# Reading the interface of a minibinder, mutation by mutation

The target is methylated-DNA--[protein]-cysteine S-methyltransferase from Halothiobacillus.

Target sequence: MLQQKQNATITYTGVETPIGLVFAAFSRGALYRISSGTETEFLQNISPTAGEVPIRADSILNDYARQILAVFTGDTPAHLPLYLETLTPFQQKVLNMTAKIPRGQVRSYGWIAQAIGSPNAHRAVGTALAQNPLPFVIPCHRVVRADGQLGSYSGGGTAVKARLLTLEEVPVAQAAGKFIVPKPFEPIYQP

Starting binder sequence: GIEDITEDEYDELAAKFKKFKKAFYKDIEDFLVLARDIEKLLPGDKEILKEVKKAEKESAKAFLAFRKLDYKFNLFVDEFLELNPNDPEDQ

All structures and outcomes here are computed, so they are plausible predictions that no measurement has confirmed.

## R67E

The starting design is the current lead. Its R67, on helix 2, only grazes target T86, and this mutation reverses its charge. Computed binding goes down. The variant cannot be placed reliably on the target, and so faint an original contact does not explain the loss.

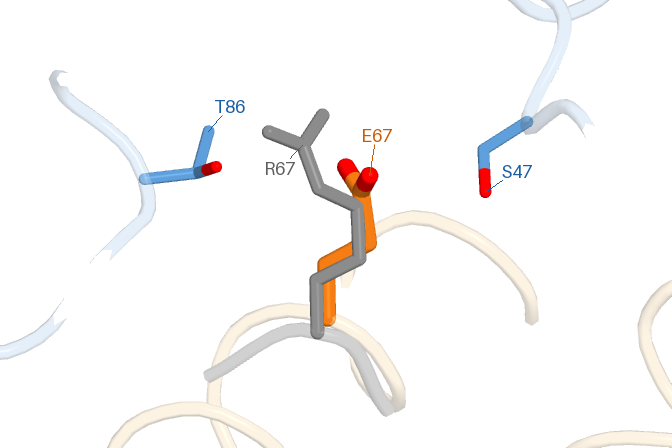
R67E beside target S47 and T86, with the old side chain in gray, the new one in orange and target residues in blue. The close-ups each come from a single predicted structure, whose polar contacts are dashed; the text counts only contacts that most of the models share.

## D90R

In the binder's C-terminal loop, D90 forms a salt bridge with target R145. With arginine here, computed binding is about the same. R90 finds no lasting partner, which suggests that the salt bridge adds little, as is common for charge pairs exposed to water.

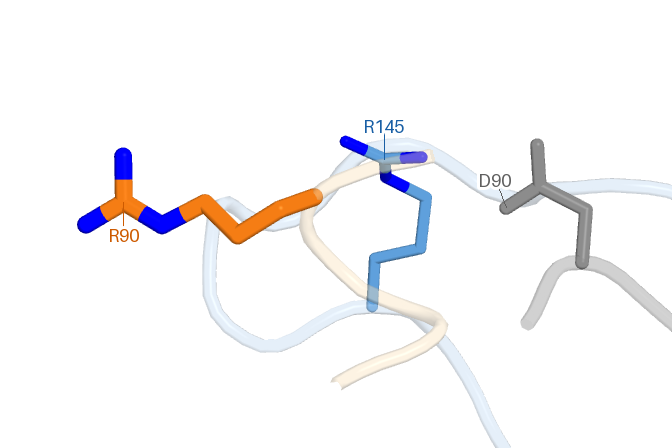
D90R near target R145, with the old binder overlaid on the new pose.

## A60V/D78E

Both mutations enlarge helix 2 residues. Binder A60 rests on target A50, while binder D78 hydrogen bonds to target T88 and lies against T88 and F90. Computed binding holds level.

V60 and E78 keep those interactions. Binder N74 and the P85 backbone gain hydrogen bonds to target Q131 and H122, respectively, and binder E82 meets target A121, but binder L81 loses target T127. The larger side chains seem tolerated together, without net benefit.

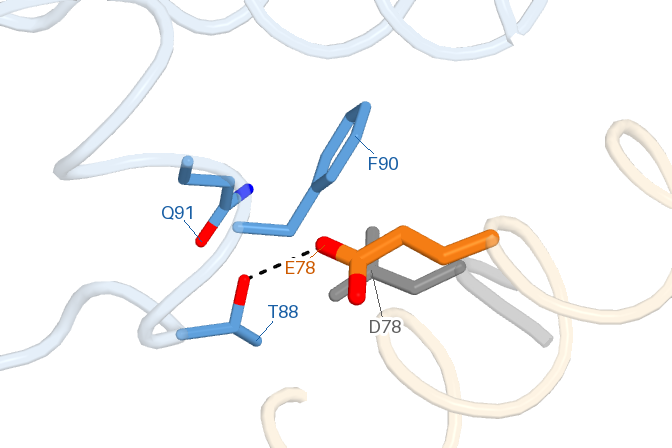
D78E with target T88, F90 and Q91.

## R36H/F80S

Binder R36, on helix 1, brushes target G51 and V53, and binder F80, on helix 2, just reaches target R123. Replacing both sends computed binding sharply down, and no dependable pose emerges. Serine may deprive the binder's own fold of hydrophobic support, but neither mutation is tested alone, so the cause stays open.

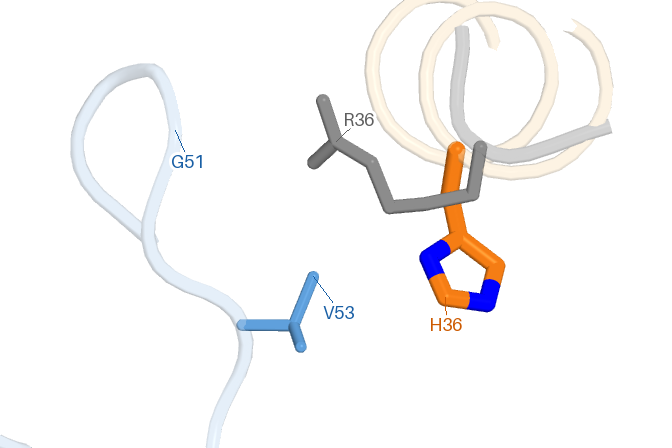
R36H near target G51 and V53, with the variant overlaid on the earlier pose.

## L81Y

Near the end of binder helix 2, L81 nestles against target R123, A124 and T127. Computed binding falls steeply with tyrosine, and the binder's placement becomes uncertain. The site probably fits leucine closely and cannot accommodate a long, rigid ring with a polar tip.

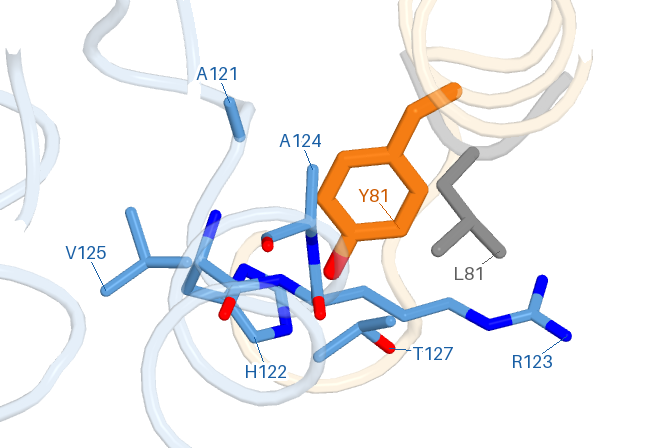
L81Y overlaid on the earlier pose, among target residues including R123, A124 and T127.

## E89N

E89, in the binder's terminal loop, has no consistent contact with the target. Removing its charge leaves computed binding essentially unchanged. N89 is equally unengaged, which likely explains the indifference, although the binder's P85 backbone gains a hydrogen bond to target H122.

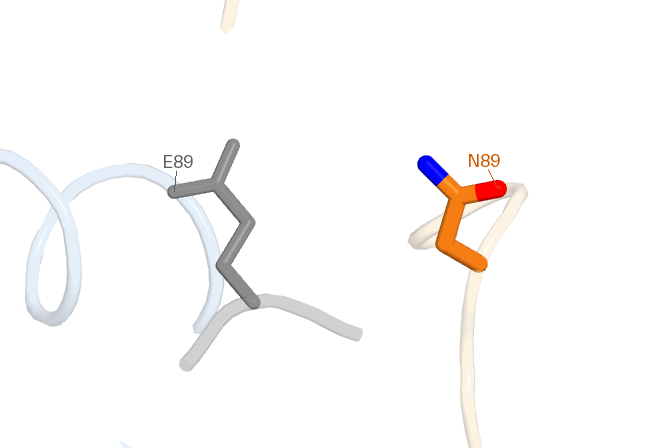
E89N, with the old binder overlaid on the new pose and no target residue close enough to draw.

## F63H

On binder helix 2, F63 leans against target S47. Histidine, a smaller and more polar ring, makes no appreciable difference to computed binding. H63 retains the contact and adds a hydrogen bond to the backbone of target P48. That bond may only repay the cost of taking histidine out of water.

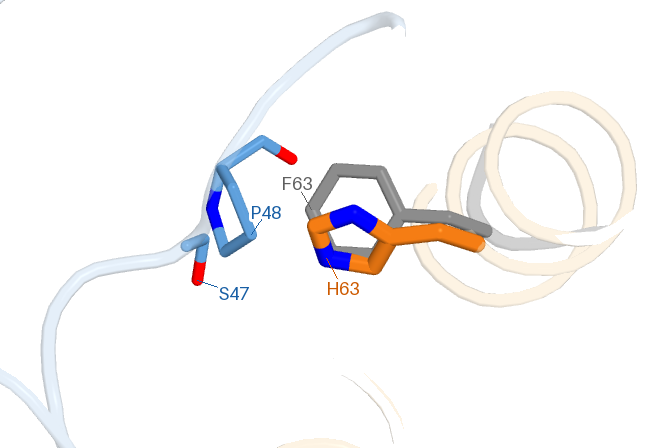
F63H beside target S47 and P48.

## Q91D

The binder's last residue, Q91, has no settled partner on the target. Computed binding stays about where it was when aspartate replaces it. D91 skims target R145, while binder L32 loses contact with target P48. A chain end is probably too mobile to profit much from a nearby opposite charge.

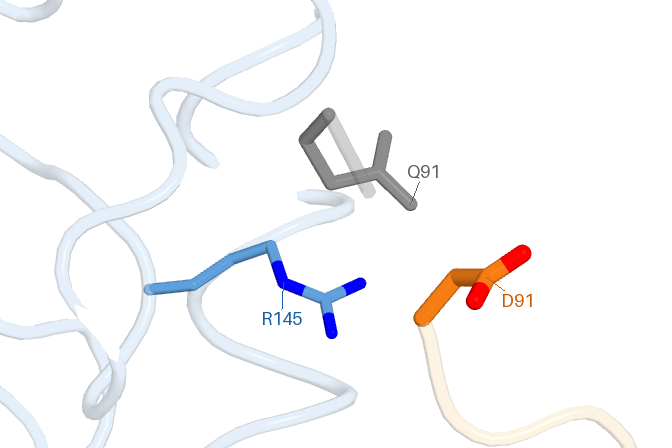
Q91D near target R145, with the old binder overlaid on the new pose.

## E29Y

On binder helix 1, E29 lies against target Q44 and P48 without forming a salt bridge. With tyrosine, computed binding goes up substantially, and this variant replaces the starting design as the current lead.

Y29 contacts target L43, Q44 and P54. Binder K26 now touches target Q44 and makes a backbone-to-backbone hydrogen bond with it, and binder D30 also hydrogen bonds to that glutamine. The ring likely covers the nonpolar leucine and proline better than a carboxylate can, helping to seat the helix.

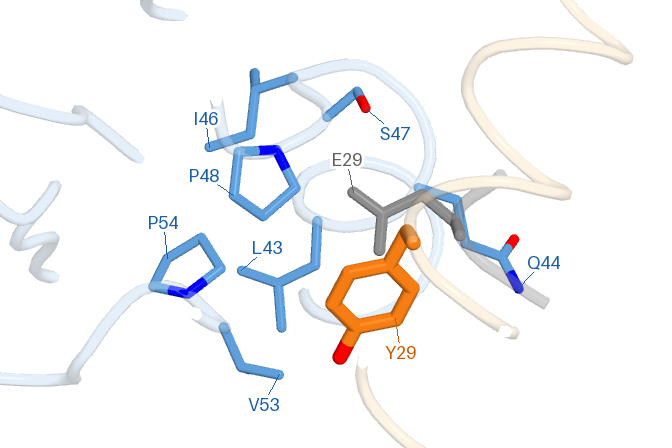
E29Y among target residues including L43, Q44, P48 and P54.

## L75N

Binder L75, on helix 2, sits against target T88. Asparagine, similar in size but polar, brings computed binding down. N75 still touches the threonine, so the difference is probably chemical: an amide is a poorer partner for its methyl group.

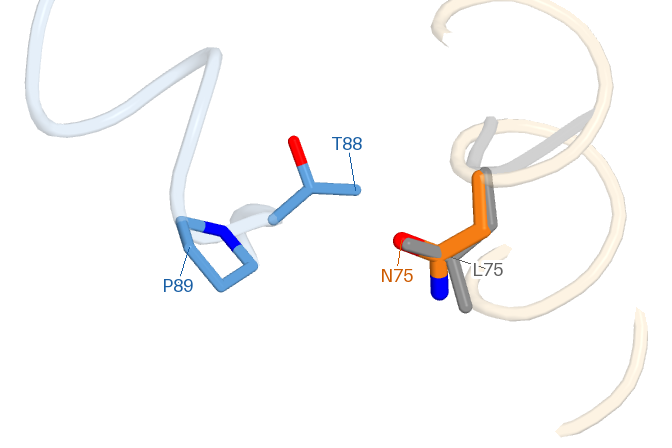
L75N beside target T88 and P89.

## Y71R

One turn earlier on helix 2, binder Y71 covers target L87 and T88. Computed binding drops when it becomes arginine. R71 trades that packing for a hydrogen bond to the backbone of target L87, and the backbone bond between binder K26 and target Q44 disappears. The new polar link apparently cannot replace a broad ring surface.

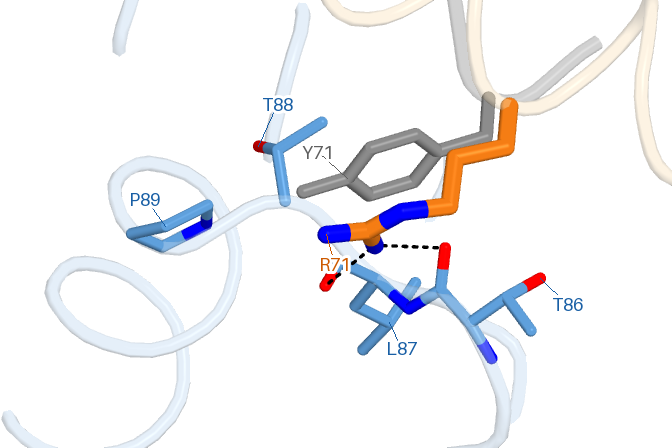
Y71R with target T86, L87, T88 and P89.

## Y71K

Lysine now replaces the same binder tyrosine, removing its ring from target L87 and T88. Computed binding ends up far below that of the current lead. The binder adopts a different pose, with K71 against target H79. A slender, charged chain may be unable to anchor helix 2 in its original place.

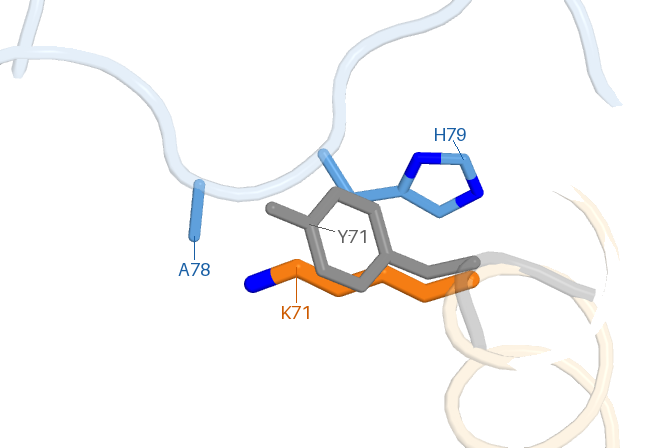
Y71K near target A78 and H79, with the old binder overlaid on the new pose.

## Y71R/N74L

Here arginine again replaces the ring over target L87 and T88, while leucine replaces binder N74, a helix 2 residue at the fringe of target T88, Q91 and Q131. The pair lowers computed binding.

R71 touches target T86 and hydrogen bonds to the L87 backbone, and binder L74 remains peripheral. Helix 1 contacts shift: binder Y25 exchanges target S47 for N45 and P48, binder Y29 picks up target S47, and binder K26 lets go of target Q44. Leucine seems too distant from the surface to compensate for the missing ring.

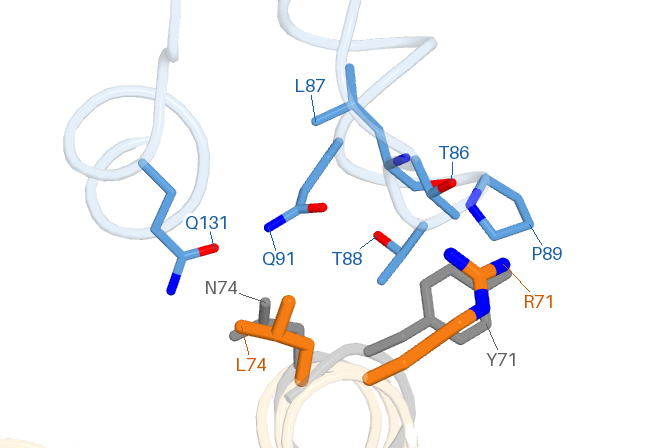
Y71R/N74L among target residues including T86, L87, T88, Q91 and Q131.

## L32I/L81S

In the current lead, L32 on helix 1 contacts target P48, G51 and E52, and L81 on helix 2 contacts target R123, A124 and T127. Mutating both takes computed binding down by a wide margin.

I32 swaps target E52 for V53, and S81 no longer reaches target T127. Binder D11 gains a salt bridge to target R123, but binder K26 and D30 lose their hydrogen bonds to target Q44, and binder Y71 loses target L87. Serine plausibly underfills the leucine site, though the branched isoleucine may contribute too.

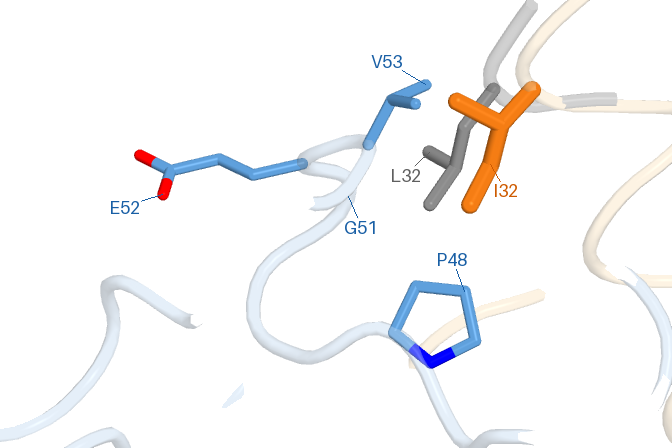
L32I with target P48, G51, E52 and V53.

## E7F

Early in binder helix 1, E7 forms a salt bridge with target R123. Computed binding goes down with phenylalanine.

F7 lies along that arginine, binder D11 takes over the salt bridge, and binder P85 meets target N120. However, the hydrogen bonds from binder K26 and D30 to target Q44 vanish, as does the contact of binder Y71 with target L87. The original charge pair may help hold the whole binder in register.

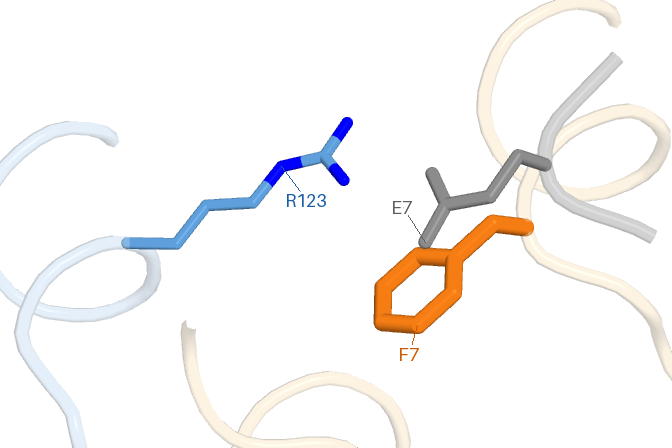
E7F beside target R123.

## N84L

Just beyond helix 2, binder N84 makes a backbone hydrogen bond to target R123. Leucine produces no real change in computed binding. L84 rests against the arginine instead, and binder D11 forms a salt bridge with it. Binder E82 also touches target F90 and hydrogen bonds to target S118. These gains may simply balance the lost bond.

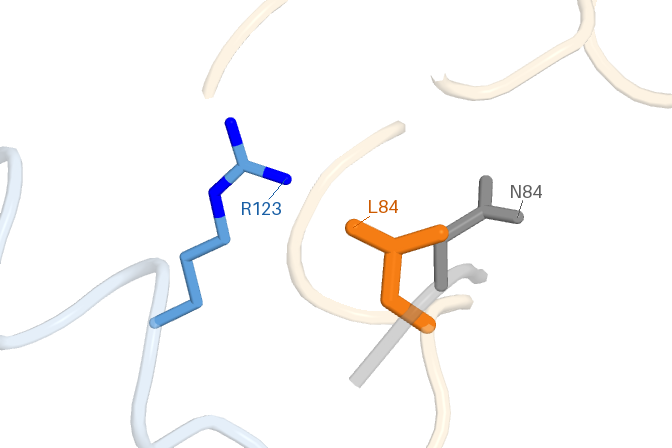
N84L beside target R123.

## D90Y

Tyrosine replaces the binder's loop aspartate that pairs with target R145. Computed binding goes up, making E29Y/D90Y the current lead.

Y90 settles against target Y109, H122, R123 and G126. Nearby, binder D87 forms a salt bridge with target R123, the binder's P88 backbone hydrogen bonds to target R145, and binder E89 to target S152. Binder D30 loses its bond to target Q44. The ring probably anchors the loop in a patch that neither aspartate nor arginine engages.

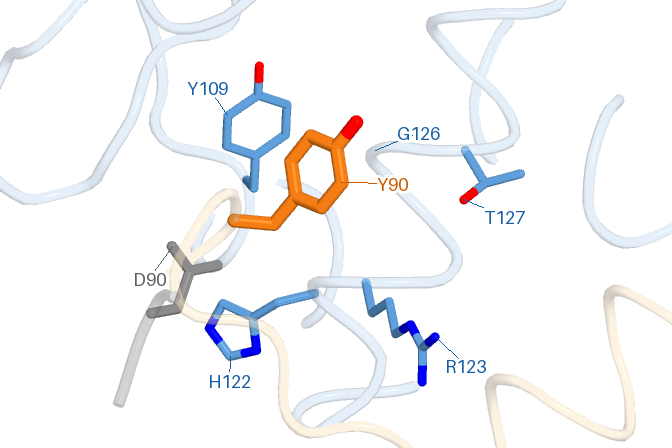
D90Y with target Y109, H122, R123, G126 and T127, the old binder overlaid on the new pose.

## F63A/R67E

On helix 2 of the current lead, F63 lies against target S47 and T49, while binder R67 makes only glancing contact with target T49 and T86. Together the mutations raise computed binding, and both are kept.

A63 fits against target P48 and T49, and binder E67 hydrogen bonds to target S47. Target P48 gains binder Y25 and loses binder L32. Removing the ring may give glutamate access to the serine, which would explain why R67E is unfavorable beside F63. However, F63A is never tested alone and the background has changed, so the credit cannot be divided.

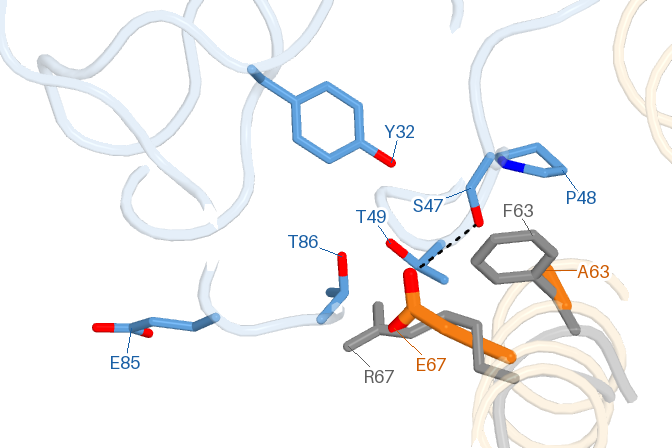
F63A/R67E among target residues including S47, P48, T49 and T86.

## E29Y/F63A/R67E/D90Y

This combination is the best of the series, with computed binding far above the start and a confidently predicted interface.

Final binder sequence: GIEDITEDEYDELAAKFKKFKKAFYKDIYDFLVLARDIEKLLPGDKEILKEVKKAEKESAKAALAFEKLDYKFNLFVDEFLELNPNDPEYQ

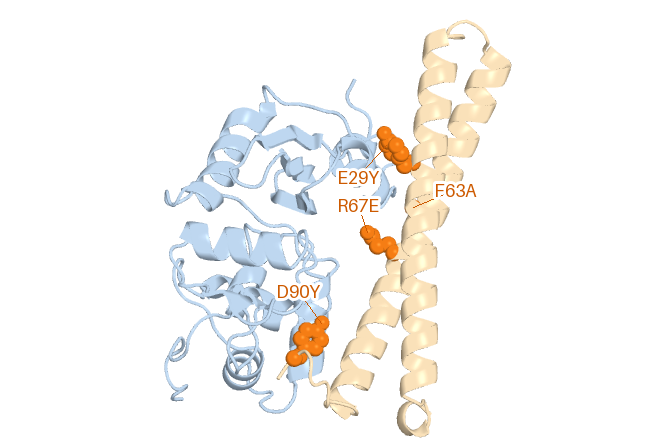
The final complex, with the target in pale blue, the binder in pale orange and the side chains of E29Y/F63A/R67E/D90Y as orange spheres.

## What this target wants from a binder

The predictions favor tyrosines spread across the interface: binder Y29 at target L43 and Q44, binder Y71 at target L87 and T88, and binder Y90 in the target patch around Y109 and H122. They also favor leucine at binder positions 75 and 81, and an acidic residue at position 7 facing target R123. Along target S47 to T49, the preferred pairing is a small residue at binder position 63 with glutamate at 67.

The modelled results argue against a long positive side chain at binder position 71, a polar amide at 75, tyrosine at 81, phenylalanine at 7 and R67E on its own. R36H/F80S and L32I/L81S are strongly disfavored as pairs. Exchanging polar or charged residues at binder positions 89 to 91 offers little, whereas a ring that reaches suitable target surface is predicted to strengthen binding.